# Mutations of a Minibinder Against MarR

Target, the regulatory protein MarR from Bacteroidaceae: MEKESAAFRELMLQLFRTRMTFRRAVQRALKKTEAGITFEMLQVLRCLWEEQGISQQVLAERIAKGKAALSNLIMNLEKKNYVYRLENPSDRRNKQVFLSEEGSLFYKRISIALDAIYESAGVAIGLEKVKSMSADLKLTGDVLEKV

Starting binder, an 83-residue minibinder: MSAEQRKTRRRLRQIEYHLRLLKREAARNPGLVSEEIERLFDELIEALEGLDRDNVTEAEAYRVMVLIVEIEREFRRRKAAAQ

Co-folded model of the target and the binder:
Amino acid sequence: MEKESAAFRELMLQLFRTRMTFRRAVQRALKKTEAGITFEMLQVLRCLWEEQGISQQVLAERIAKGKAALSNLIMNLEKKNYVYRLENPSDRRNKQVFLSEEGSLFYKRISIALDAIYESAGVAIGLEKVKSMSADLKLTGDVLEKV
Amino acid sequence: MSAEQRKTRRRLRQIEYHLRLLKREAARNPGLVSEEIERLFDELIEALEGLDRDNVTEAEAYRVMVLIVEIEREFRRRKAAAQ
């Protein structure tokens, strides 16, 4: 009987599988837009939707990407006119990133599809169970931060 | 149209879009408009009045967008405090 260790390993495996399933659901919704936006590009747009005018360094940290990977994501989004950068007069190498009108409208559109996914899953699982799982995952994350 | 004119048009279009969003936020949440938010709006209006619509530099656009973002952050902070 491996007690706590075996049970916790299984939990982590299920979290990984759930994240991959969610990623695939989002990728299907993105494909329907035909906008050529990847899951990673969407994460950049989401971060900027939540808070515009953040630096590339902060943005890389929030999506857990390296400097080069983020730079490529921003460049591709700029080519699509979904984001733009403005030079900080105090630090010309550290540009701040903003959503364009086009990027904002795209995010609003995809958000409707994402909300449909969330609602369908939430109804199927049940609101109280979703809330309970969220609280348990928060606790789990807090415990992991201490180890 | 010159490269500089295209850049100015693009900068103005993005500023105008974000101003529309900010004005809508303020209208929907009049109870969240603090003295600090009013002061930031005054600074924003002054910065906008200083713009030449035929020539908006990147530095001017940066200053305007920083003020807009600061107001957005203050609204977000006050919403969180009210919850």

The structures here are computed, and so is every verdict on binding, which rests on how a structure prediction model judged the interface; nothing has been measured.

## H18R

Could you give your best estimate of whether H18R, on the binder's helix 1, strengthens, weakens or preserves binding to the target?

It weakens binding, by this estimate, so the starting design remains the incumbent. In that design, H18's side chain hydrogen-bonds to the target's Q52 and to the backbone of the target's L99. R18 still rests against Q52, but both hydrogen bonds are gone. A likely reason is that the longer, charged arginine does not replace the polar contacts that histidine makes here.

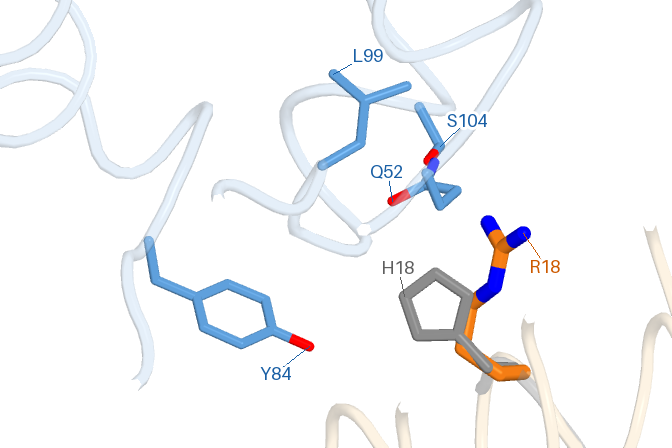
Close-up of H18R with the old side chain in gray, the new one in orange and the target's Q52, Y84, L99 and S104 in blue. These views use one predicted model apiece and draw its polar contacts as dashes; a bond that most other predictions lack is treated as absent in the text.

## M65H

Suppose M65H were introduced into helix 3 of the binder. What would happen to its binding?

It would likely improve, and H65 is carried forward in a new incumbent. M65 lies against the target's L86 and F98. H65 keeps both neighbors, adds contact with the target's Y84 and hydrogen-bonds to it. The gain plausibly comes from a side chain that is both aromatic and polar, suited to a spot where nonpolar residues sit beside a tyrosine hydroxyl. Helix 1 also shifts its contacts: Y17 gains a hydrogen bond to the target's S104, while Q14 loses its hydrogen bond to the backbone of E101.

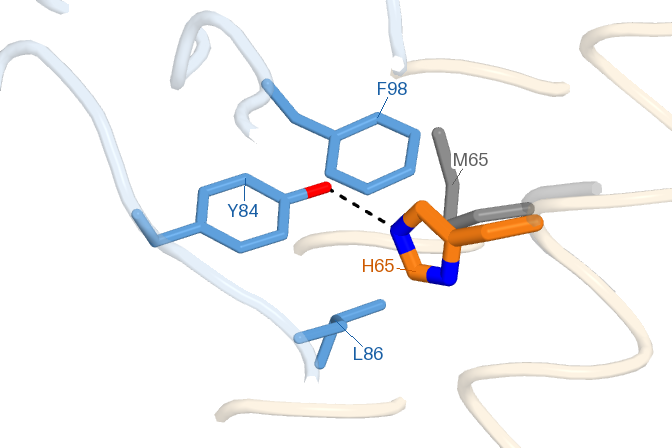
Close-up of M65H with the target's Y84, L86 and F98.

## Y17F + A26I + V66M

Would Y17F + A26I + V66M, two mutations on helix 1 and one on helix 3, be a gain or a loss for binding to the target?

A gain, the model predicts, and all three mutations join the incumbent. F17 keeps Y17's contacts with the target's S100, E101 and S104 but gives up the hydrogen bond to S104. M66 now lies against the target's Q96, which V66 only grazed; methionine's greater length probably helps it get there. Residue 26 has no steady contact with the target before or after. Because the three arrive together, the predicted gain cannot be assigned to any one of them.

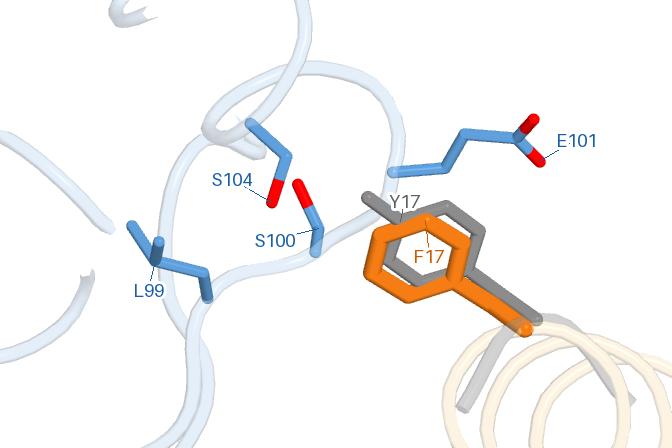
Close-up of Y17F with the target's L99, S100, E101 and S104.

## H18I + E58L + A61K

Tighter or looser binding after H18I on helix 1 together with E58L and A61K on helix 3?

Looser by a wide margin, according to the prediction, so the incumbent stays. The model cannot place this mutant reliably, which leaves no new contacts to read. In the incumbent, H18 hydrogen-bonds to the target's Y84 and to the backbone of L99, and E58 hydrogen-bonds to the backbone of E87. Isoleucine and leucine have no side-chain group that can do the same, which may be part of the cost. A61 only brushes L86, and the share owed to A61K is unknown.

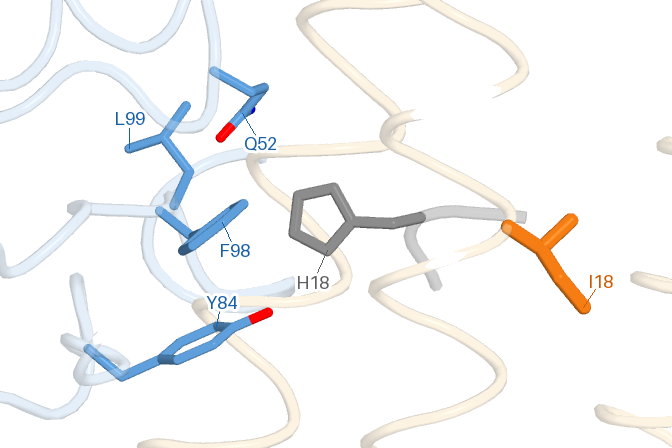
Close-up of H18I, laid onto the earlier design's pose, with the target's Q52, Y84, F98 and L99.

## A59P

What does A59P, on helix 3, do to the binder's affinity for the target?

Nothing meaningful; affinity is predicted to hold steady, and the incumbent stays. A59 sits at the margin of the interface, in slight contact with the target's P89, and P59 does the same. One small nonpolar residue replaces another, which probably explains why so little changes at the surface.

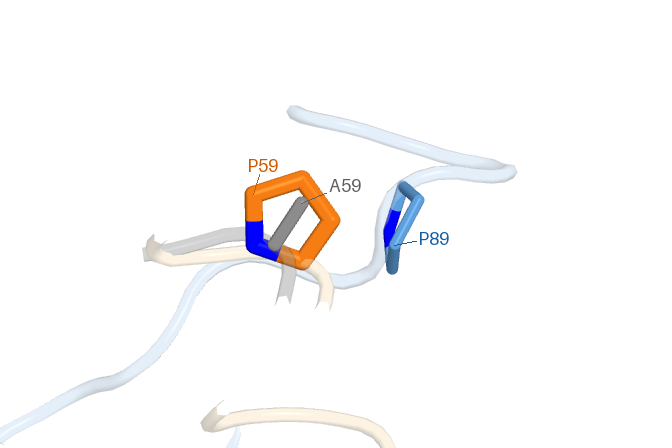
Close-up of A59P with the target's P89.

## F17N + H65F + V69N

Could you estimate whether F17N on helix 1, with H65F and V69N on helix 3, strengthens, weakens or preserves binding to the target?

It weakens binding severely, by this estimate, and the incumbent is kept. No trustworthy pose emerges, so only the incumbent's contacts can guide us. There, F17 lies against the target's S100, E101 and S104, V69 rests on F98, and H65 hydrogen-bonds to Y84. The mutant puts polar asparagine at two nonpolar positions and removes the polar group at the third. Any of these could hurt, and the trial does not separate them.

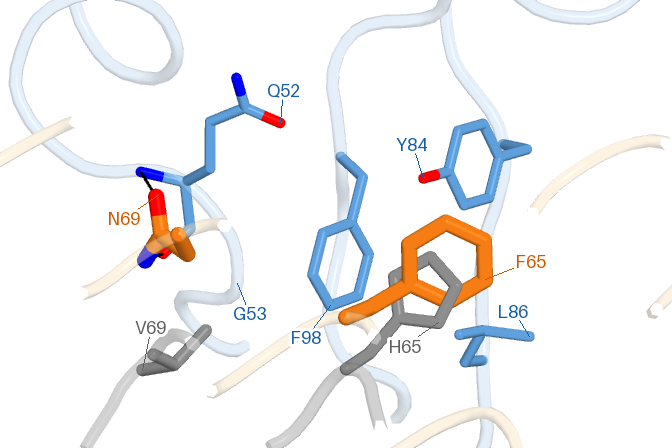
Close-up of H65F and V69N with the target's Q52, G53, Y84, L86 and F98.

## H18Y + E58S + R76Y

Suppose H18Y on helix 1 were combined with E58S and R76Y on helix 3. What would happen to binding?

Probably little change at all, so the incumbent stays. Y18 holds on to the contacts with the target's Q52, Y84 and F98 and the hydrogen bond to the backbone of L99, and adds one to Q52. The other two positions let go: S58 loses E58's hydrogen bond to the backbone of E87, and Y76 loses R76's salt bridge with E51. Perhaps tyrosine, aromatic and polar like histidine, offsets those losses, but the contacts alone do not settle it.

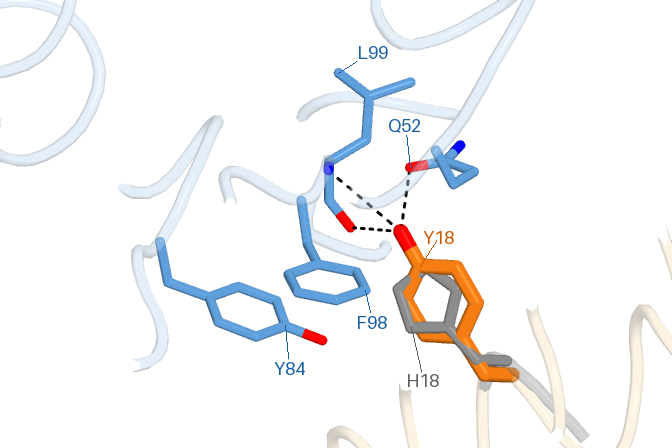
Close-up of H18Y with the target's Q52, Y84, F98 and L99.

## Q14H

Would Q14H, on helix 1, be a gain or a loss for binding to the target?

Neither one, by the model's reckoning, and the incumbent stays. Q14 rests against the target's Y84, and H14 does too. Both side chains are polar and uncharged or nearly so, which probably makes them interchangeable in this modest role.

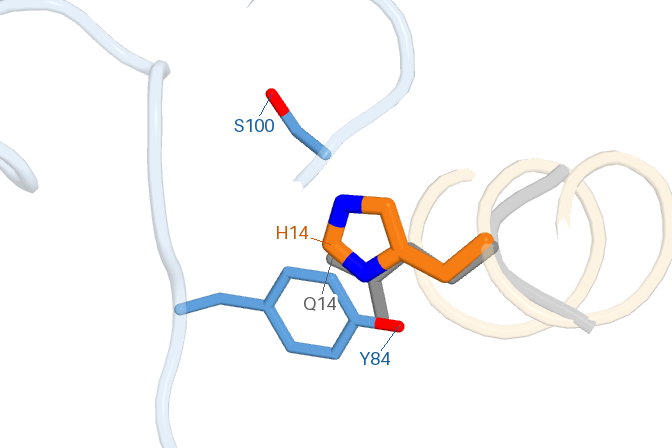
Close-up of Q14H with the target's Y84 and S100.

## K23R

Tighter or looser binding after K23R, on helix 1?

Neither, really, as far as the prediction can tell; the incumbent stays. Residue 23 has no steady contact with the target as lysine or as arginine, and the positive charge is preserved. E58's contact with the target's L86 drops out of the new model, with no visible effect on the verdict.

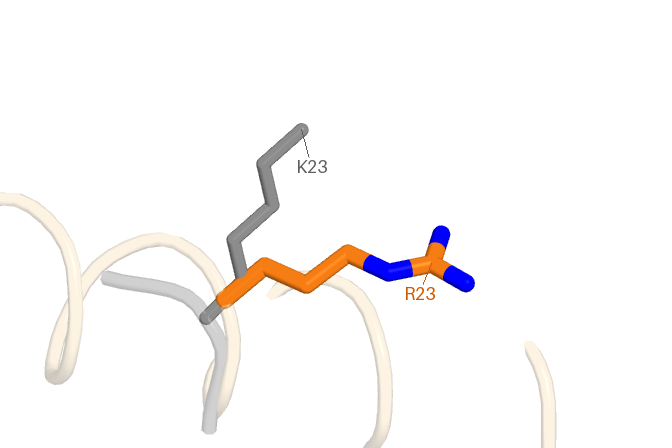
Close-up of K23R, where no target residue is near enough to be drawn.

## H18L + Y62N + V69W

What does H18L on helix 1, joined by Y62N and V69W on helix 3, do to the binder's affinity for the target?

It lowers it drastically, the model predicts, and the incumbent stays. Y62 lies across the target's L86, E87, N88, P89 and Q96 and hydrogen-bonds to N88; N62 merely grazes L86 and E87. L18 keeps F98 but loses its hydrogen bonds, and W69 leaves F98 for G53. E58 and R73 also lose their polar contacts with the target. Replacing a large aromatic with small asparagine is a plausible source of damage, though all three mutations share the blame.

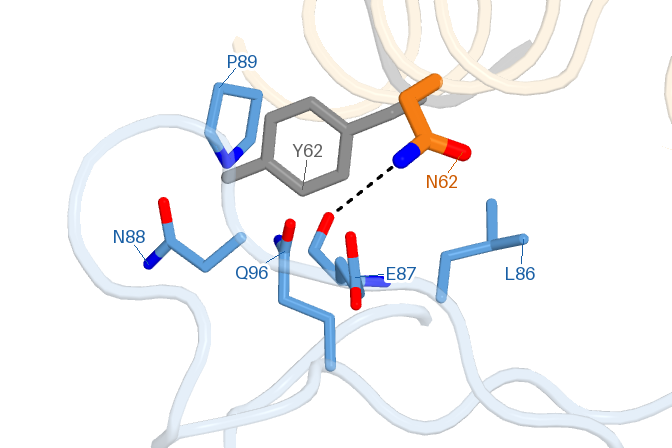
Close-up of Y62N with the target's L86, E87, N88, P89 and Q96.

## Q14L + F17V + V69L

Could you judge whether Q14L and F17V on helix 1, plus V69L on helix 3, strengthen, weaken or preserve binding to the target?

They weaken it greatly, by this estimate, so the incumbent stays. The mutant has no dependable pose. In the incumbent, Q14 touches the target's Y84, F17 covers S100, E101 and S104, and V69 meets F98. All three replacements are nonpolar, so greasiness alone evidently does not suffice. The loss of F17's aromatic ring is one suspect, but this trial cannot isolate it.

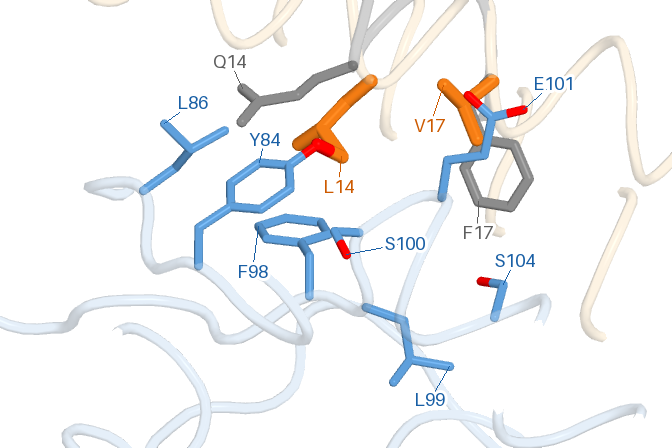
Close-up of Q14L and F17V with the target's Y84, L86, F98, L99, S100, E101 and S104.

## G50E

Suppose G50E were introduced into helix 2 of the binder. What would happen to its binding?

Probably little change, and the incumbent stays. Neither G50 nor E50 has a steady contact with the target. The mutation adds a negative charge, but apparently too far from the interface to matter.

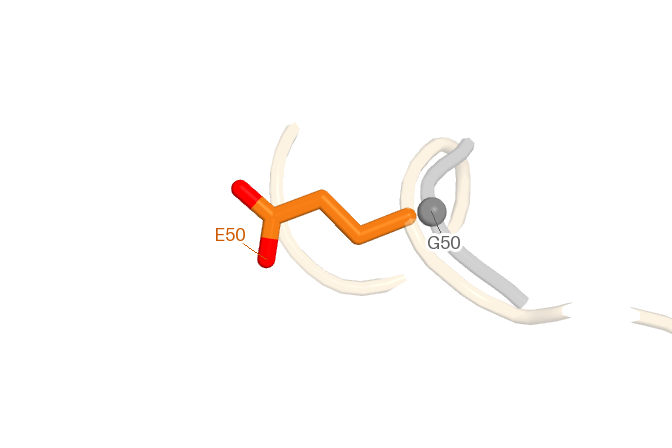
Close-up of G50E, where no target residue is near enough to be drawn.

## Q14V + Y62H + R76L

Would Q14V on helix 1, with Y62H and R76L on helix 3, be a gain or a loss for binding to the target?

A loss, and a large one in the model's view; the incumbent stays. With no reliable pose, the new contacts are unknown. What is at stake is Q14's contact with the target's Y84, Y62's broad contact from L86 to Q96, and R76's salt bridge with E51. Leucine cannot carry that charge, and histidine is smaller than tyrosine. Either could contribute, and the trial does not say how much.

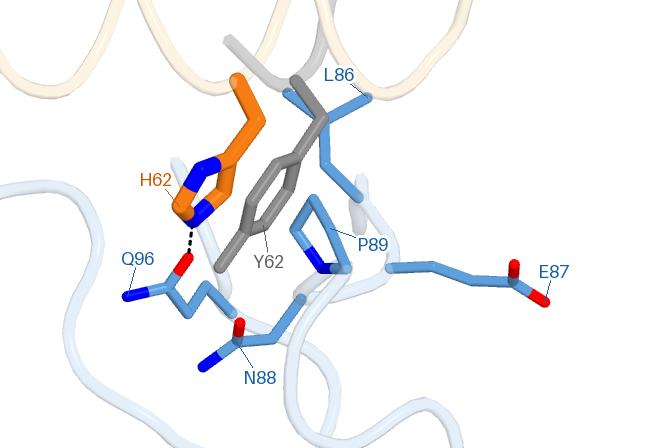
Close-up of Y62H with the target's L86, E87, N88, P89 and Q96.

## R73K

Tighter or looser binding after R73K, on helix 3?

Neither, by prediction, so the incumbent stays. R73 forms a salt bridge with the target's E51, whereas K73 only skims that residue. Lysine keeps the positive charge near a negative partner, which may be enough here.

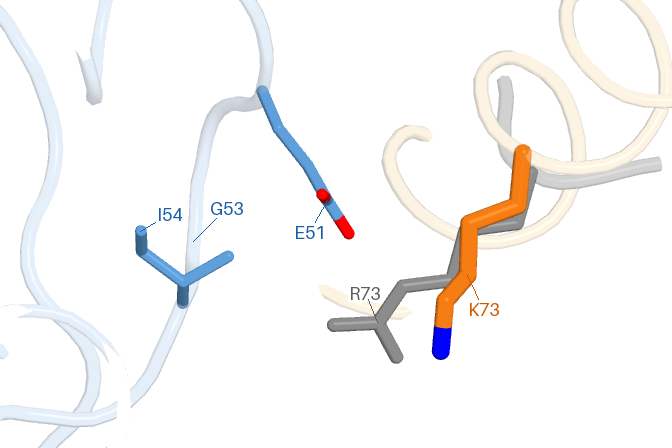
Close-up of R73K with the target's E51, G53 and I54.

## F17V

What does F17V, alone on helix 1, do to the binder's affinity for the target?

It lowers it sharply, the model predicts, and the incumbent stays. F17 spans the target's S100, E101 and S104; V17 reaches only E101. Valine is nonpolar too, so the likely deficit is size and aromatic surface. This single mutation is predicted to be costly enough to account for much of the earlier trio that contained it, leaving Q14L and V69L unjudged.

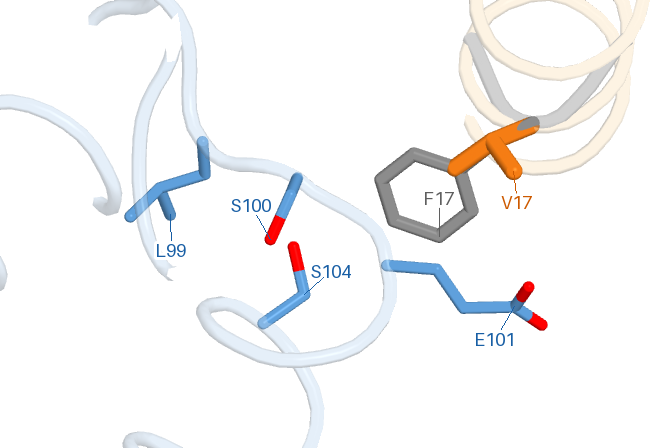
Close-up of F17V with the target's L99, S100, E101 and S104.

## R13K

Could you estimate whether R13K, on helix 1, strengthens, weakens or preserves binding to the target?

It preserves binding, by this estimate, and the incumbent stays. Residue 13 has no steady contact with the target in either form, and its positive charge is unchanged. Elsewhere the model drops H18's contact with F98, E58's with L86 and M66's with Q96, yet the verdict does not move. Small shifts like these deserve little weight on their own.

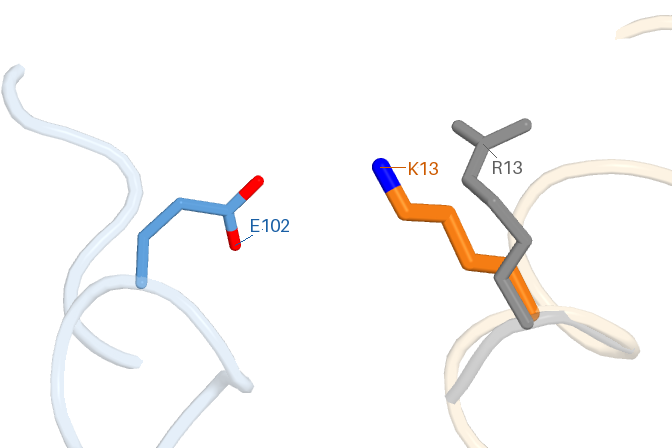
Close-up of R13K with the target's E102.

## R20H + L21R + E72R

Suppose R20H and L21R on helix 1 were combined with E72R on helix 3. What would happen to binding?

It would probably weaken severely, so the incumbent stands. The mutant yields no credible pose. In the incumbent, R20 forms a salt bridge with the target's E101, while L21 and E72 just touch Q52. Histidine is a weaker positive partner for E101 than arginine, which may matter, but the two new arginines also alter the charge nearby, and the effects cannot be separated.

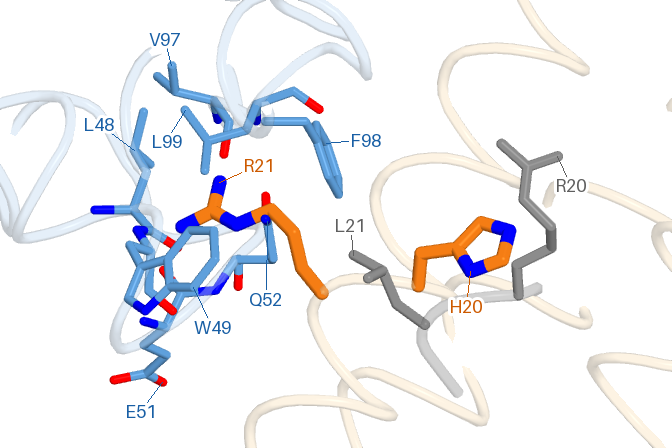
Close-up of R20H and L21R, laid onto the earlier design's pose, with the target's L48, W49, E51, Q52, V97, F98 and L99.

## The final design

The overall best is the incumbent carrying M65H, Y17F, A26I and V66M, predicted to bind far better than the starting design.

Final binder: MSAEQRKTRRRLRQIEFHLRLLKREIARNPGLVSEEIERLFDELIEALEGLDRDNVTEAEAYRVHMLIVEIEREFRRRKAAAQ

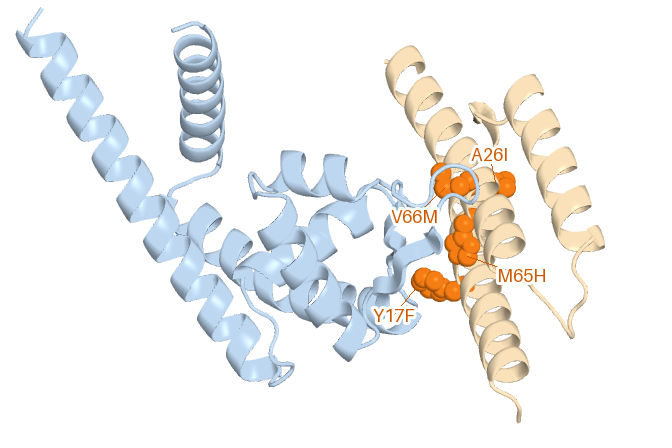
The whole final complex, with the target in pale blue, the binder in pale orange and the side chains that differ from the start as orange spheres.

## What this target wants from a binder

The predictions favor a large aromatic at position 17, facing the target's S100, E101 and S104; valine alone is costly there. At position 65 they favor histidine over methionine, since it meets L86 and F98 while hydrogen-bonding to Y84. Position 18 suits a side chain that is aromatic and polar: histidine serves well, tyrosine is tolerated in company, and arginine is worse.

Other positions carry more doubt. Y62 has the broadest contact, and both mutants that replace it fail, but always alongside other changes. The same caution covers V69 against F98 and R20 opposite E101: keeping them is the safer choice, not a demonstrated need. M66 belongs to a helpful trio whose credit cannot be divided.

Near E51, a positive charge at position 73 seems sufficient, as lysine or arginine. The polar contacts of E58 and R76 look replaceable when tyrosine sits at 18, while leucine at either position appears only in failed combinations. Q14 accepts histidine. Changes at 13, 23, 50 and 59 are predicted to matter little. Above all, the predictions advise against trimming the aromatic at 17, and against swapping several contact residues at once.